Scientist: The target is the ribonuclease VapC from Pseudomonadota, and the binder is a nanobody. Where do they meet?

Colleague: On a mostly helical surface that combines hydrophobic side chains with several acidic ones. All structures and outcomes here are computed rather than measured, with each change judged by how a predicted interface fares.

Scientist: The target sequence is: MIAADASSLSSFLAGEEGDDVEKLADALAQDLLRLPPVVVTEILTDPRIGKLAADRIGAIQLLDIEAGYWRRAGETRATLRRRGLKANVADALIAQSCIDHGVALITRDHDFRHFAKHCGLKLA

The starting nanobody is: EVQLVESGGGLVQAGGSLGLSCSASGLIDLIRFMGWYRQAPGKQREFVARISRDGTTKYADTVKGRFTISRDNAKNTVYLQMNSLKPEDTAVYYCSSFFTTLYIYWGQGTLVTVSS

Predicted structure:
Amino acid sequence: MIAADASSLSSFLAGEEGDDVEKLADALAQDLLRLPPVVVTEILTDPRIGKLAADRIGAIQLLDIEAGYWRRAGETRATLRRRGLKANVADALIAQSCIDHGVALITRDHDFRHFAKHCGLKLA
Amino acid sequence: EVQLVESGGGLVQAGGSLGLSCSASGLIDLIRFMGWYRQAPGKQREFVARISRDGTTKYADTVKGRFTISRDNAKNTVYLQMNSLKPEDTAVYYCSSFFTTLYIYWGQGTLVTVSS
Repeated sequence: MIAADASSLSSFLAGEEGDDVEKLADALAQDLLRLPPVVVTEILTDPRIGKLAADRIGAIQLLDIEAGYWRRAGETRATLRRRGLKANVADALIAQSCIDHGVALITRDHDFRHFAKHCGLKLA
Repeated sequence: EVQLVESGGGLVQAGGSLGLSCSASGLIDLIRFMGWYRQAPGKQREFVARISRDGTTKYADTVKGRFTISRDNAKNTVYLQMNSLKPEDTAVYYCSSFFTTLYIYWGQGTLVTVSS
């Protein structure tokens, strides 16, 4: 299994190139892509998204929320905040989904590097 | 949705060459890129090559330098030229198309057999 955030999904939908787009393509072809639940909300927030893309995003299997997830995500975010590092709530929720399931994250958002360094997030 | 039709498979001796083609029809405006995967008996499907709408290509390490992917945008057709073929290249080759909407479509597959 492998996960992706909204930055890489949006780039794919926009026709952009990059290592993350290539990893996304391979994950889709092998049926390995799973989404953190909050990523679905983030990507569907774009009012310009077409019905086909919206339906496809809604059909991708999610990384299930496990017992204690919400508290762990808060603690994960607090770890970075104590170090004075940028850590918004949505990124902490995404990182925690990946950490809880032991899956790597496909992203082009550099802010996830802090979660990788300090919180056990694997980057793809 | 899109329909994919592969052709060009067959039997070839090691060291030989073979060309595959794949024509797309239907909702072709949504195709982000097209490519080839292959599956040998008892193995998982593996990436071979892909080409984006703008002509950017990517290859698996196992085929770099021997295989060339190309695209005729006017015909919505993708070609895979396979040179210096090895018995290990024996597989069913599947054409794939990736939509900008994250949908993937697959052809029926064409068998390539490389004899020693």

Numbering runs sequentially along each chain, without an antibody scheme. Each variant is built on the best design so far, the incumbent, and compared with it. Evaluate R32W/F99G: is it predicted to be a better binder, worse, or equivalent?

Colleague: Far worse. In the binder's CDR1, R32 hydrogen-bonds to the backbone of target F12 and E16, touches F12 and G15, and forms a salt bridge with E17. Tryptophan keeps only the G15 contact. Position 99, in CDR3, just grazes target F12 either way, though glycine may loosen the loop. Either change could be responsible.

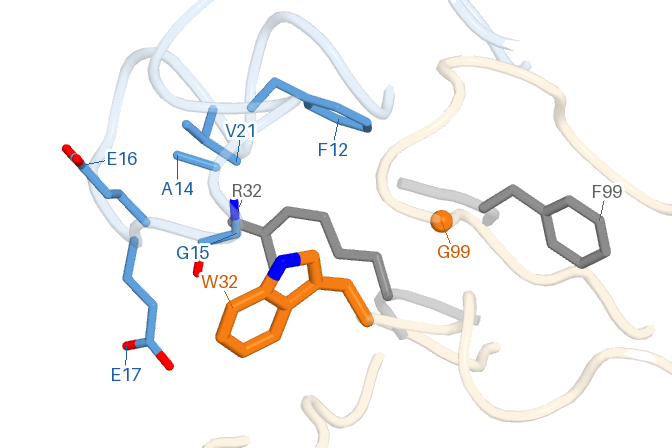
R32W/F99G near target F12, G15, E16 and E17, with old side chains gray, new ones orange and target residues blue. Dashes in these pictures mark polar contacts in a single prediction; the discussion ignores those that don't recur across predictions.

Scientist: What does F33L do to the predicted strength of the complex?

Colleague: Nothing notable, so the incumbent stays. F33, in CDR1, rests against target F12 and A25, while leucine only brushes A25. Binder R50 gains contact with A25 and a salt bridge to target E22, which may compensate, although binder K58 loses its own bridge to E22.

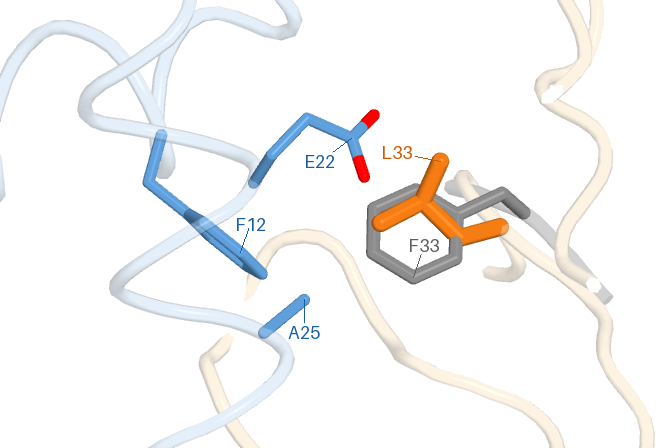
F33L with target F12, E22 and A25.

Scientist: Is R32A/I104V expected to bind more strongly than the incumbent?

Colleague: No, about equally, and it is set aside. Alanine gives up all of R32's steady contacts, while valine at 104, in CDR3, keeps target L28 but loses A29. Either the arginine's polar network is worth little or the two changes offset each other.

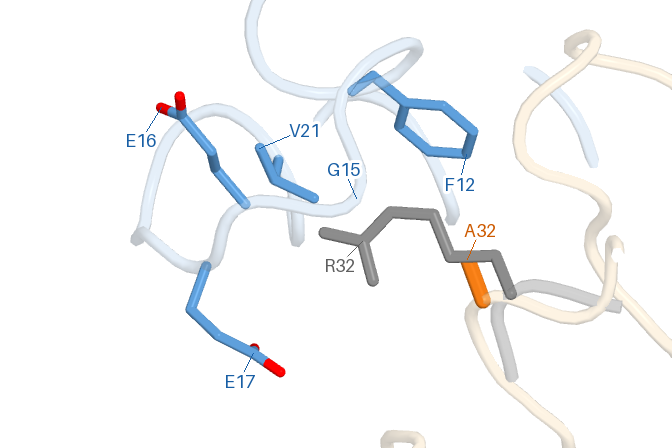
R32A with target F12, G15, E16, E17 and V21.

Scientist: Does T101M strengthen binding in the prediction?

Colleague: No, binding gets weaker. Threonine and methionine at this CDR3 position both lie against target L52 and A53, so the longer chain finds no new partner. A backbone hydrogen bond from framework R45 to target Q30 disappears, but that also happens with the harmless F33L, leaving the cause unclear.

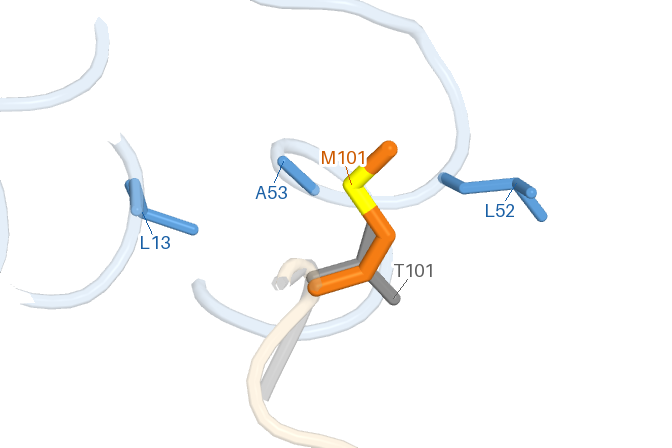
T101M with target L13, L52 and A53.

Scientist: After F99L/I104V, how well should the nanobody bind?

Colleague: Probably better than before, and this becomes the incumbent. Leucine at 99 barely reaches target F12, like the phenylalanine it replaces, and valine at 104 again keeps L28 while losing A29. These contacts don't explain the gain. Smaller hydrophobic side chains may let CDR3 settle more comfortably, but neither change can take the credit alone.

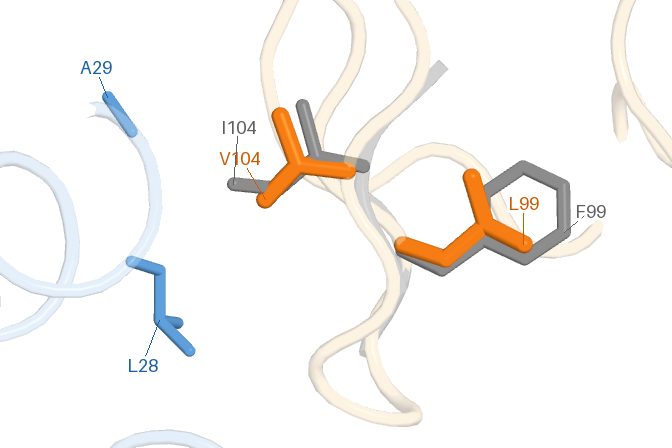
F99L/I104V with target L28 and A29.

Scientist: Pick the word for Y103G's predicted binding: stronger or weaker?

Colleague: Weaker. The CDR3 tyrosine lies against target R56, and glycine hardly touches it. Losing that side-chain surface is a plausible cause, as is the extra backbone freedom that glycine brings.

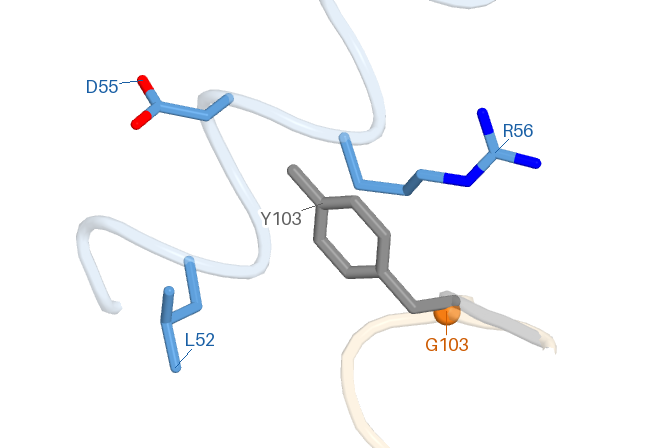
Y103G with target L52, D55 and R56.

Scientist: How does F98V come out in the prediction: better, worse, or equivalent?

Colleague: Better, so it is carried forward. In CDR3, F98 contacts target A25 and A29, whereas valine meets F12 and L28. Binder Y37 also gains contact with target Q30, and binder R50 with A25 and D26, though a few contacts elsewhere go. Removing the bulky ring seems to let the nanobody sit more snugly against this helix.

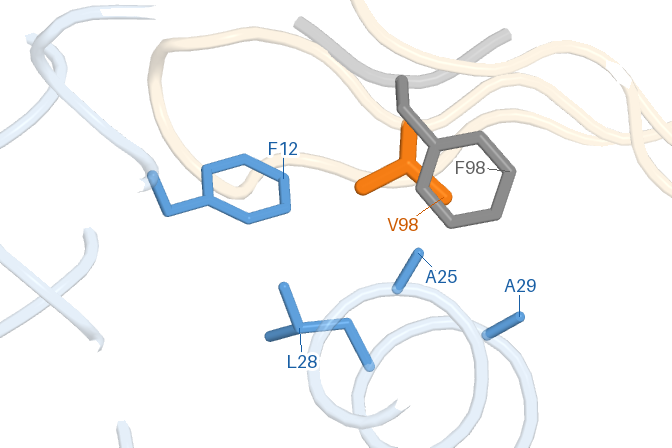
F98V with target F12, A25, L28 and A29.

Scientist: What is Y103R expected to do to the strength of the complex?

Colleague: Nothing notable, and tyrosine stays. In the incumbent it touches target L52 and R56. Arginine keeps both and adds a hydrogen bond to the L52 backbone, though it brings a positive charge near R56. Taken with the glycine result, this suggests that a substantial side chain matters here but need not be aromatic.

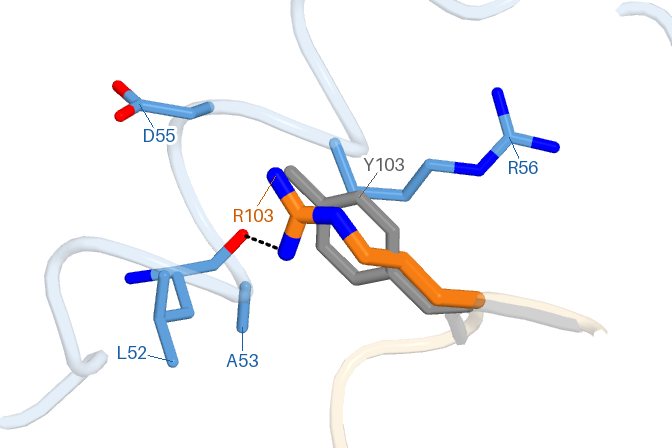
Y103R with target L52, A53, D55 and R56.

Scientist: Is the L99A variant a stronger predicted binder than the incumbent?

Colleague: No, weaker. Both residues only skim target F12, so direct contact offers little explanation, although binder R50 loses its packing against target D26. Leucine may support the shape of CDR3 in a way alanine cannot, which would also fit the poor result of the variant containing F99G.

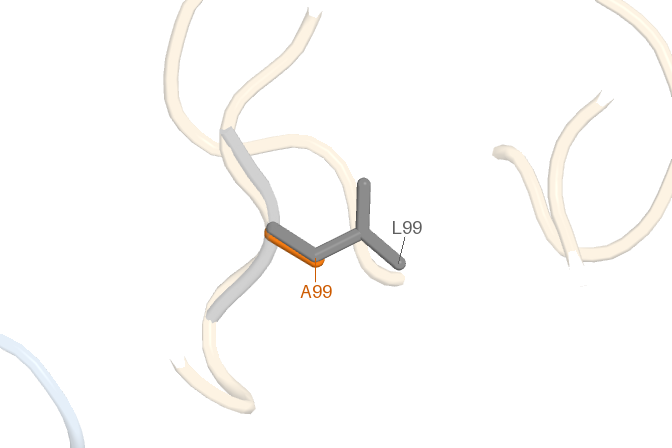
L99A, with no target residue close enough to be drawn.

Scientist: Does L102I strengthen the modelled binding?

Colleague: No, it weakens it. L102, in CDR3, nestles among target F12, L13, L28, R56 and I57, and its backbone hydrogen-bonds to R56. Isoleucine retains all of that, while binder R50 again loses its packing against D26. The partners don't explain the drop, but branching next to the backbone may fit this hydrophobic pocket less well.

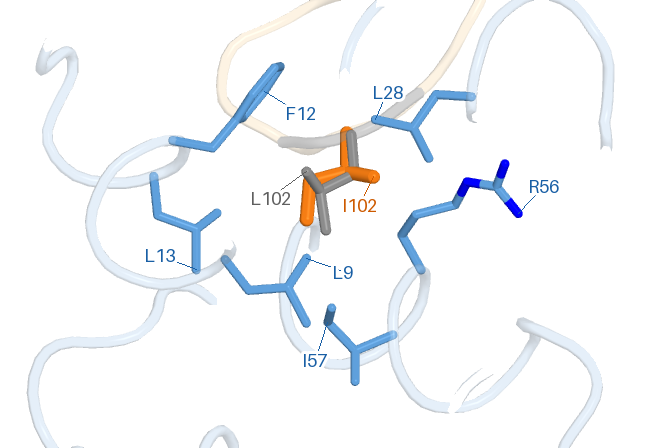
L102I with target L9, F12, L13, L28, R56 and I57.

Scientist: After F33I, how well is the nanobody expected to bind?

Colleague: Probably far less well. By now F33 covers target F12, V21, E22 and A25. Isoleucine barely reaches A25, and binder R50 stops packing against A25 and D26. Leucine was tolerated in the starting design, so losing the ring may be only part of it. Isoleucine's branching or the changed surroundings could also matter.

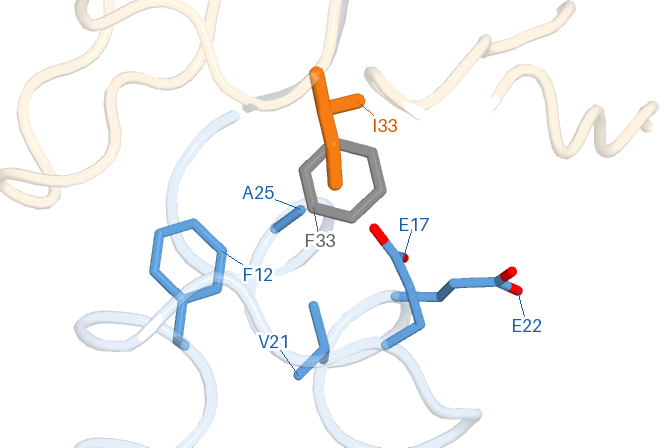
F33I with target F12, E17, V21, E22 and A25.

Scientist: Stronger or weaker: which describes V104L's predicted binding?

Colleague: Weaker. In the current incumbent, valine touches both target L28 and A29, but leucine keeps only A29. Binder Y37, R50 and D54 also lose packing against target Q30, D26 and E17, respectively. Isoleucine and valine both reach L28, so branching near the backbone seems to suit this spot.

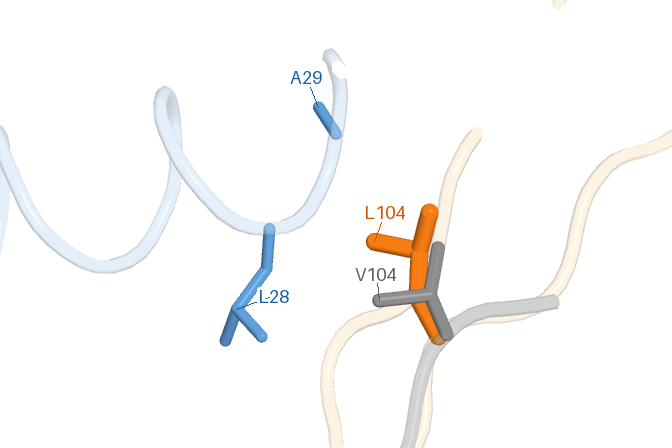
V104L with target L28 and A29.

Scientist: Evaluate V98R/Y103L: a better predicted binder, worse, or equivalent?

Colleague: Far worse. The incumbent has V98 against target F12 and L28, and Y103 against L52 and R56. The variant cannot be placed reliably on the target, so its contacts are unknown. A long, charged arginine would be awkward in valine's hydrophobic spot, but the leucine at 103 may share the blame.

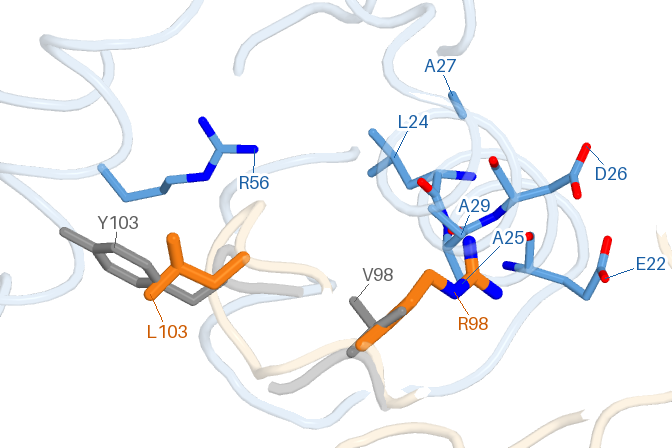
V98R/Y103L laid onto the earlier design's pose, with target residues including A25, D26, A29 and R56.

Scientist: What does S52A/L102I do to the complex's computed strength?

Colleague: Weakens it greatly. Binder S52, in CDR2, lightly touches target E17. Alanine makes no steady contact, and nearby binder D54 loses its packing against E17 too. Isoleucine at 102 again keeps leucine's partners. Since L102I alone does less damage, removing the serine hydroxyl probably adds to the cost.

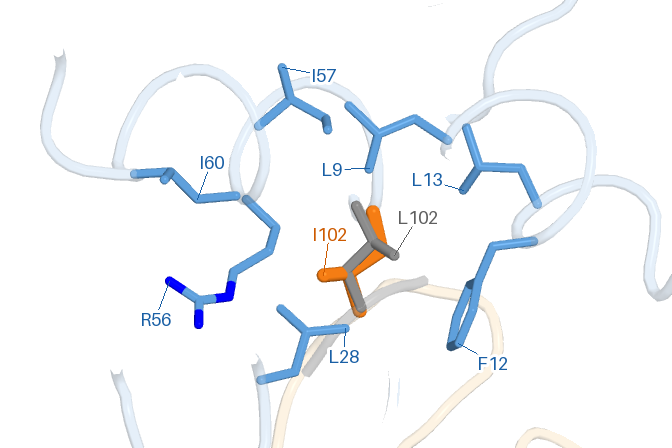
L102I with target L9, F12, L13, L28, R56, I57 and I60.

Scientist: Is T100D predicted to bind more strongly than the incumbent?

Colleague: No, equivalently, so threonine stays. Either residue at this CDR3 position only brushes target F12 and L13. Burying an aspartate against them would normally be costly, so the side chain probably remains exposed to water.

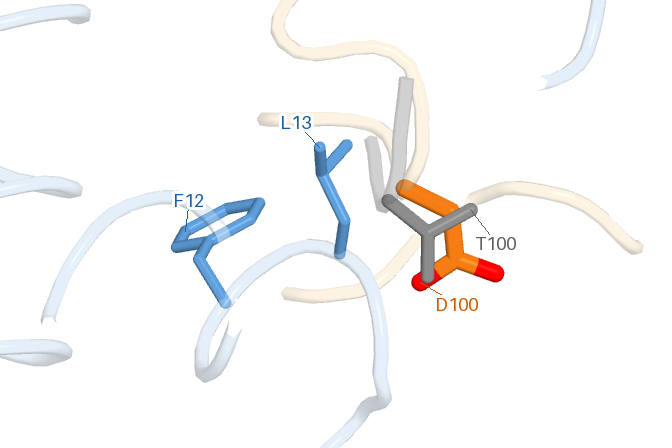
T100D with target F12 and L13.

Scientist: Does R32A on its own strengthen the predicted binding?

Colleague: No, binding stays about the same, and the incumbent stands. Alanine touches target F12 but gives up the G15 contact, the hydrogen bonds to the F12 and E16 backbone, and the E17 salt bridge. Those polar interactions apparently bring little net benefit, perhaps because water competes for the same groups.

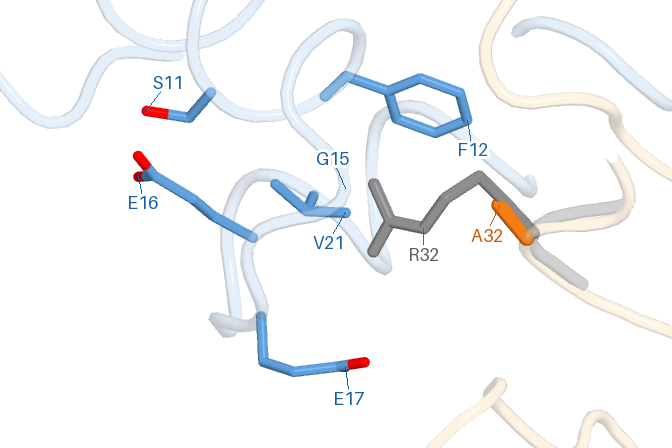
R32A with target F12, G15, E16, E17 and V21.

Scientist: After F33P, how well should it bind?

Colleague: Probably far less well. Of the phenylalanine's partners, target F12, V21, E22 and A25, proline keeps only A25. Binder R32 also loses its hydrogen bonds to F12 and E16, and binder R50 its salt bridge to E22. Proline likely distorts the end of CDR1 as well as leaving the patch uncovered.

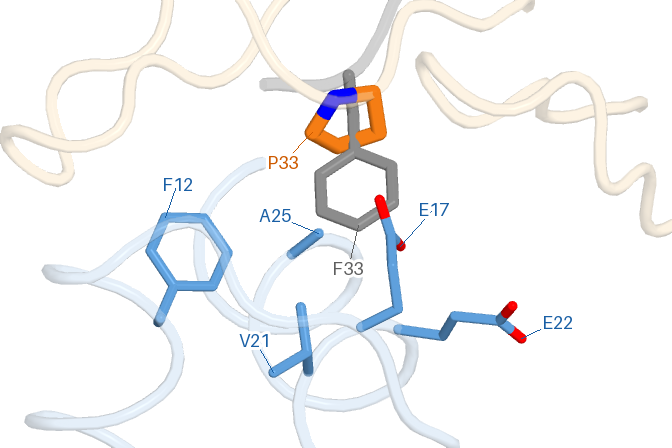
F33P with target F12, E17, V21, E22 and A25.

Scientist: Pick the word for R32F's predicted binding: stronger or weaker?

Colleague: Stronger, making it the new incumbent. Phenylalanine gives up arginine's polar bonds, keeps target F12 and G15, and reaches V21. Binder S52 and the backbone of D54 now hydrogen-bond to target E17. The ring appears to cover hydrophobic surface while CDR2 takes over the glutamate. Tryptophan reached only G15, so it may be too large, though F99G clouds that comparison.

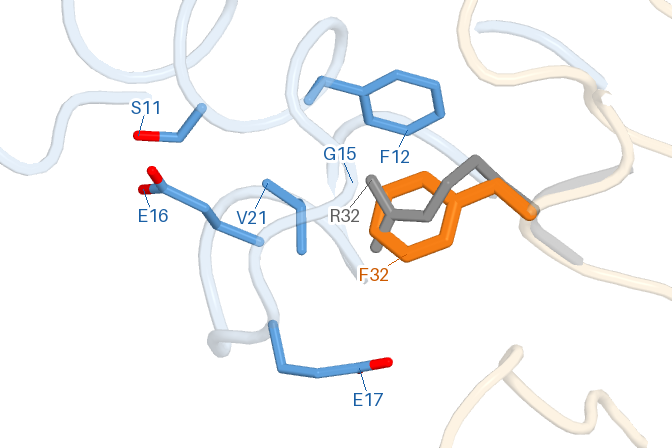
R32F with target F12, G15, E16, E17 and V21.

Scientist: Which design is best overall?

Colleague: The one carrying R32F/F98V/F99L/I104V. It is predicted to bind far better than the start, with a confidently modelled interface. Its sequence is: EVQLVESGGGLVQAGGSLGLSCSASGLIDLIFFMGWYRQAPGKQREFVARISRDGTTKYADTVKGRFTISRDNAKNTVYLQMNSLKPEDTAVYYCSSVLTTLYVYWGQGTLVTVSS

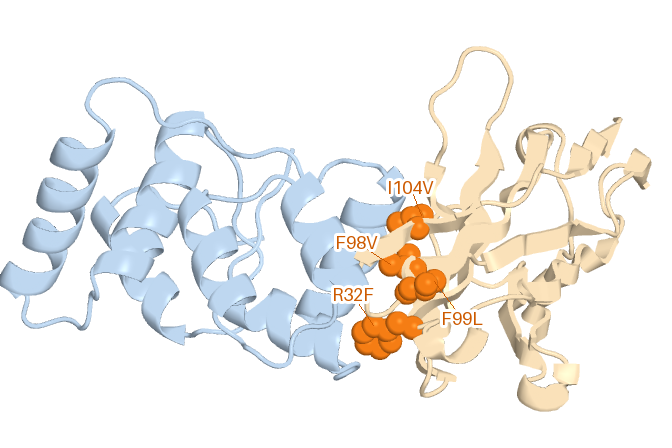
The final complex, with the target pale blue, the binder pale orange and side chains that differ from the start as orange spheres.

Scientist: So what does this target want from a binder?

Colleague: The predictions favor well-fitted hydrophobic side chains around target F12, V21 and L28. On the binder, that means phenylalanines at 32 and 33, valines at 98 and 104, and leucine at 102 in the pocket lined by target L9, F12, L13, L28 and I57. Leucine suits 99 despite little direct contact. Position 103 prefers a large side chain, tyrosine or arginine, against target L52 and R56, while 100 tolerates a charge.

Polar binder residues meet the acidic patches: S52 bonds to target E17, Y37 to D26, R50 to E22 and D26, and K58 to D19. Of these, only S52 is ever changed, and never alone, so their individual worth is uncertain.

The predictions disfavor isoleucine or proline at 33, phenylalanine and possibly arginine at 98, alanine at 99, methionine at 101 and glycine at 103. Even near matches, isoleucine at 102 and leucine at 104, fall short, so shape appears to matter as much as hydrophobicity.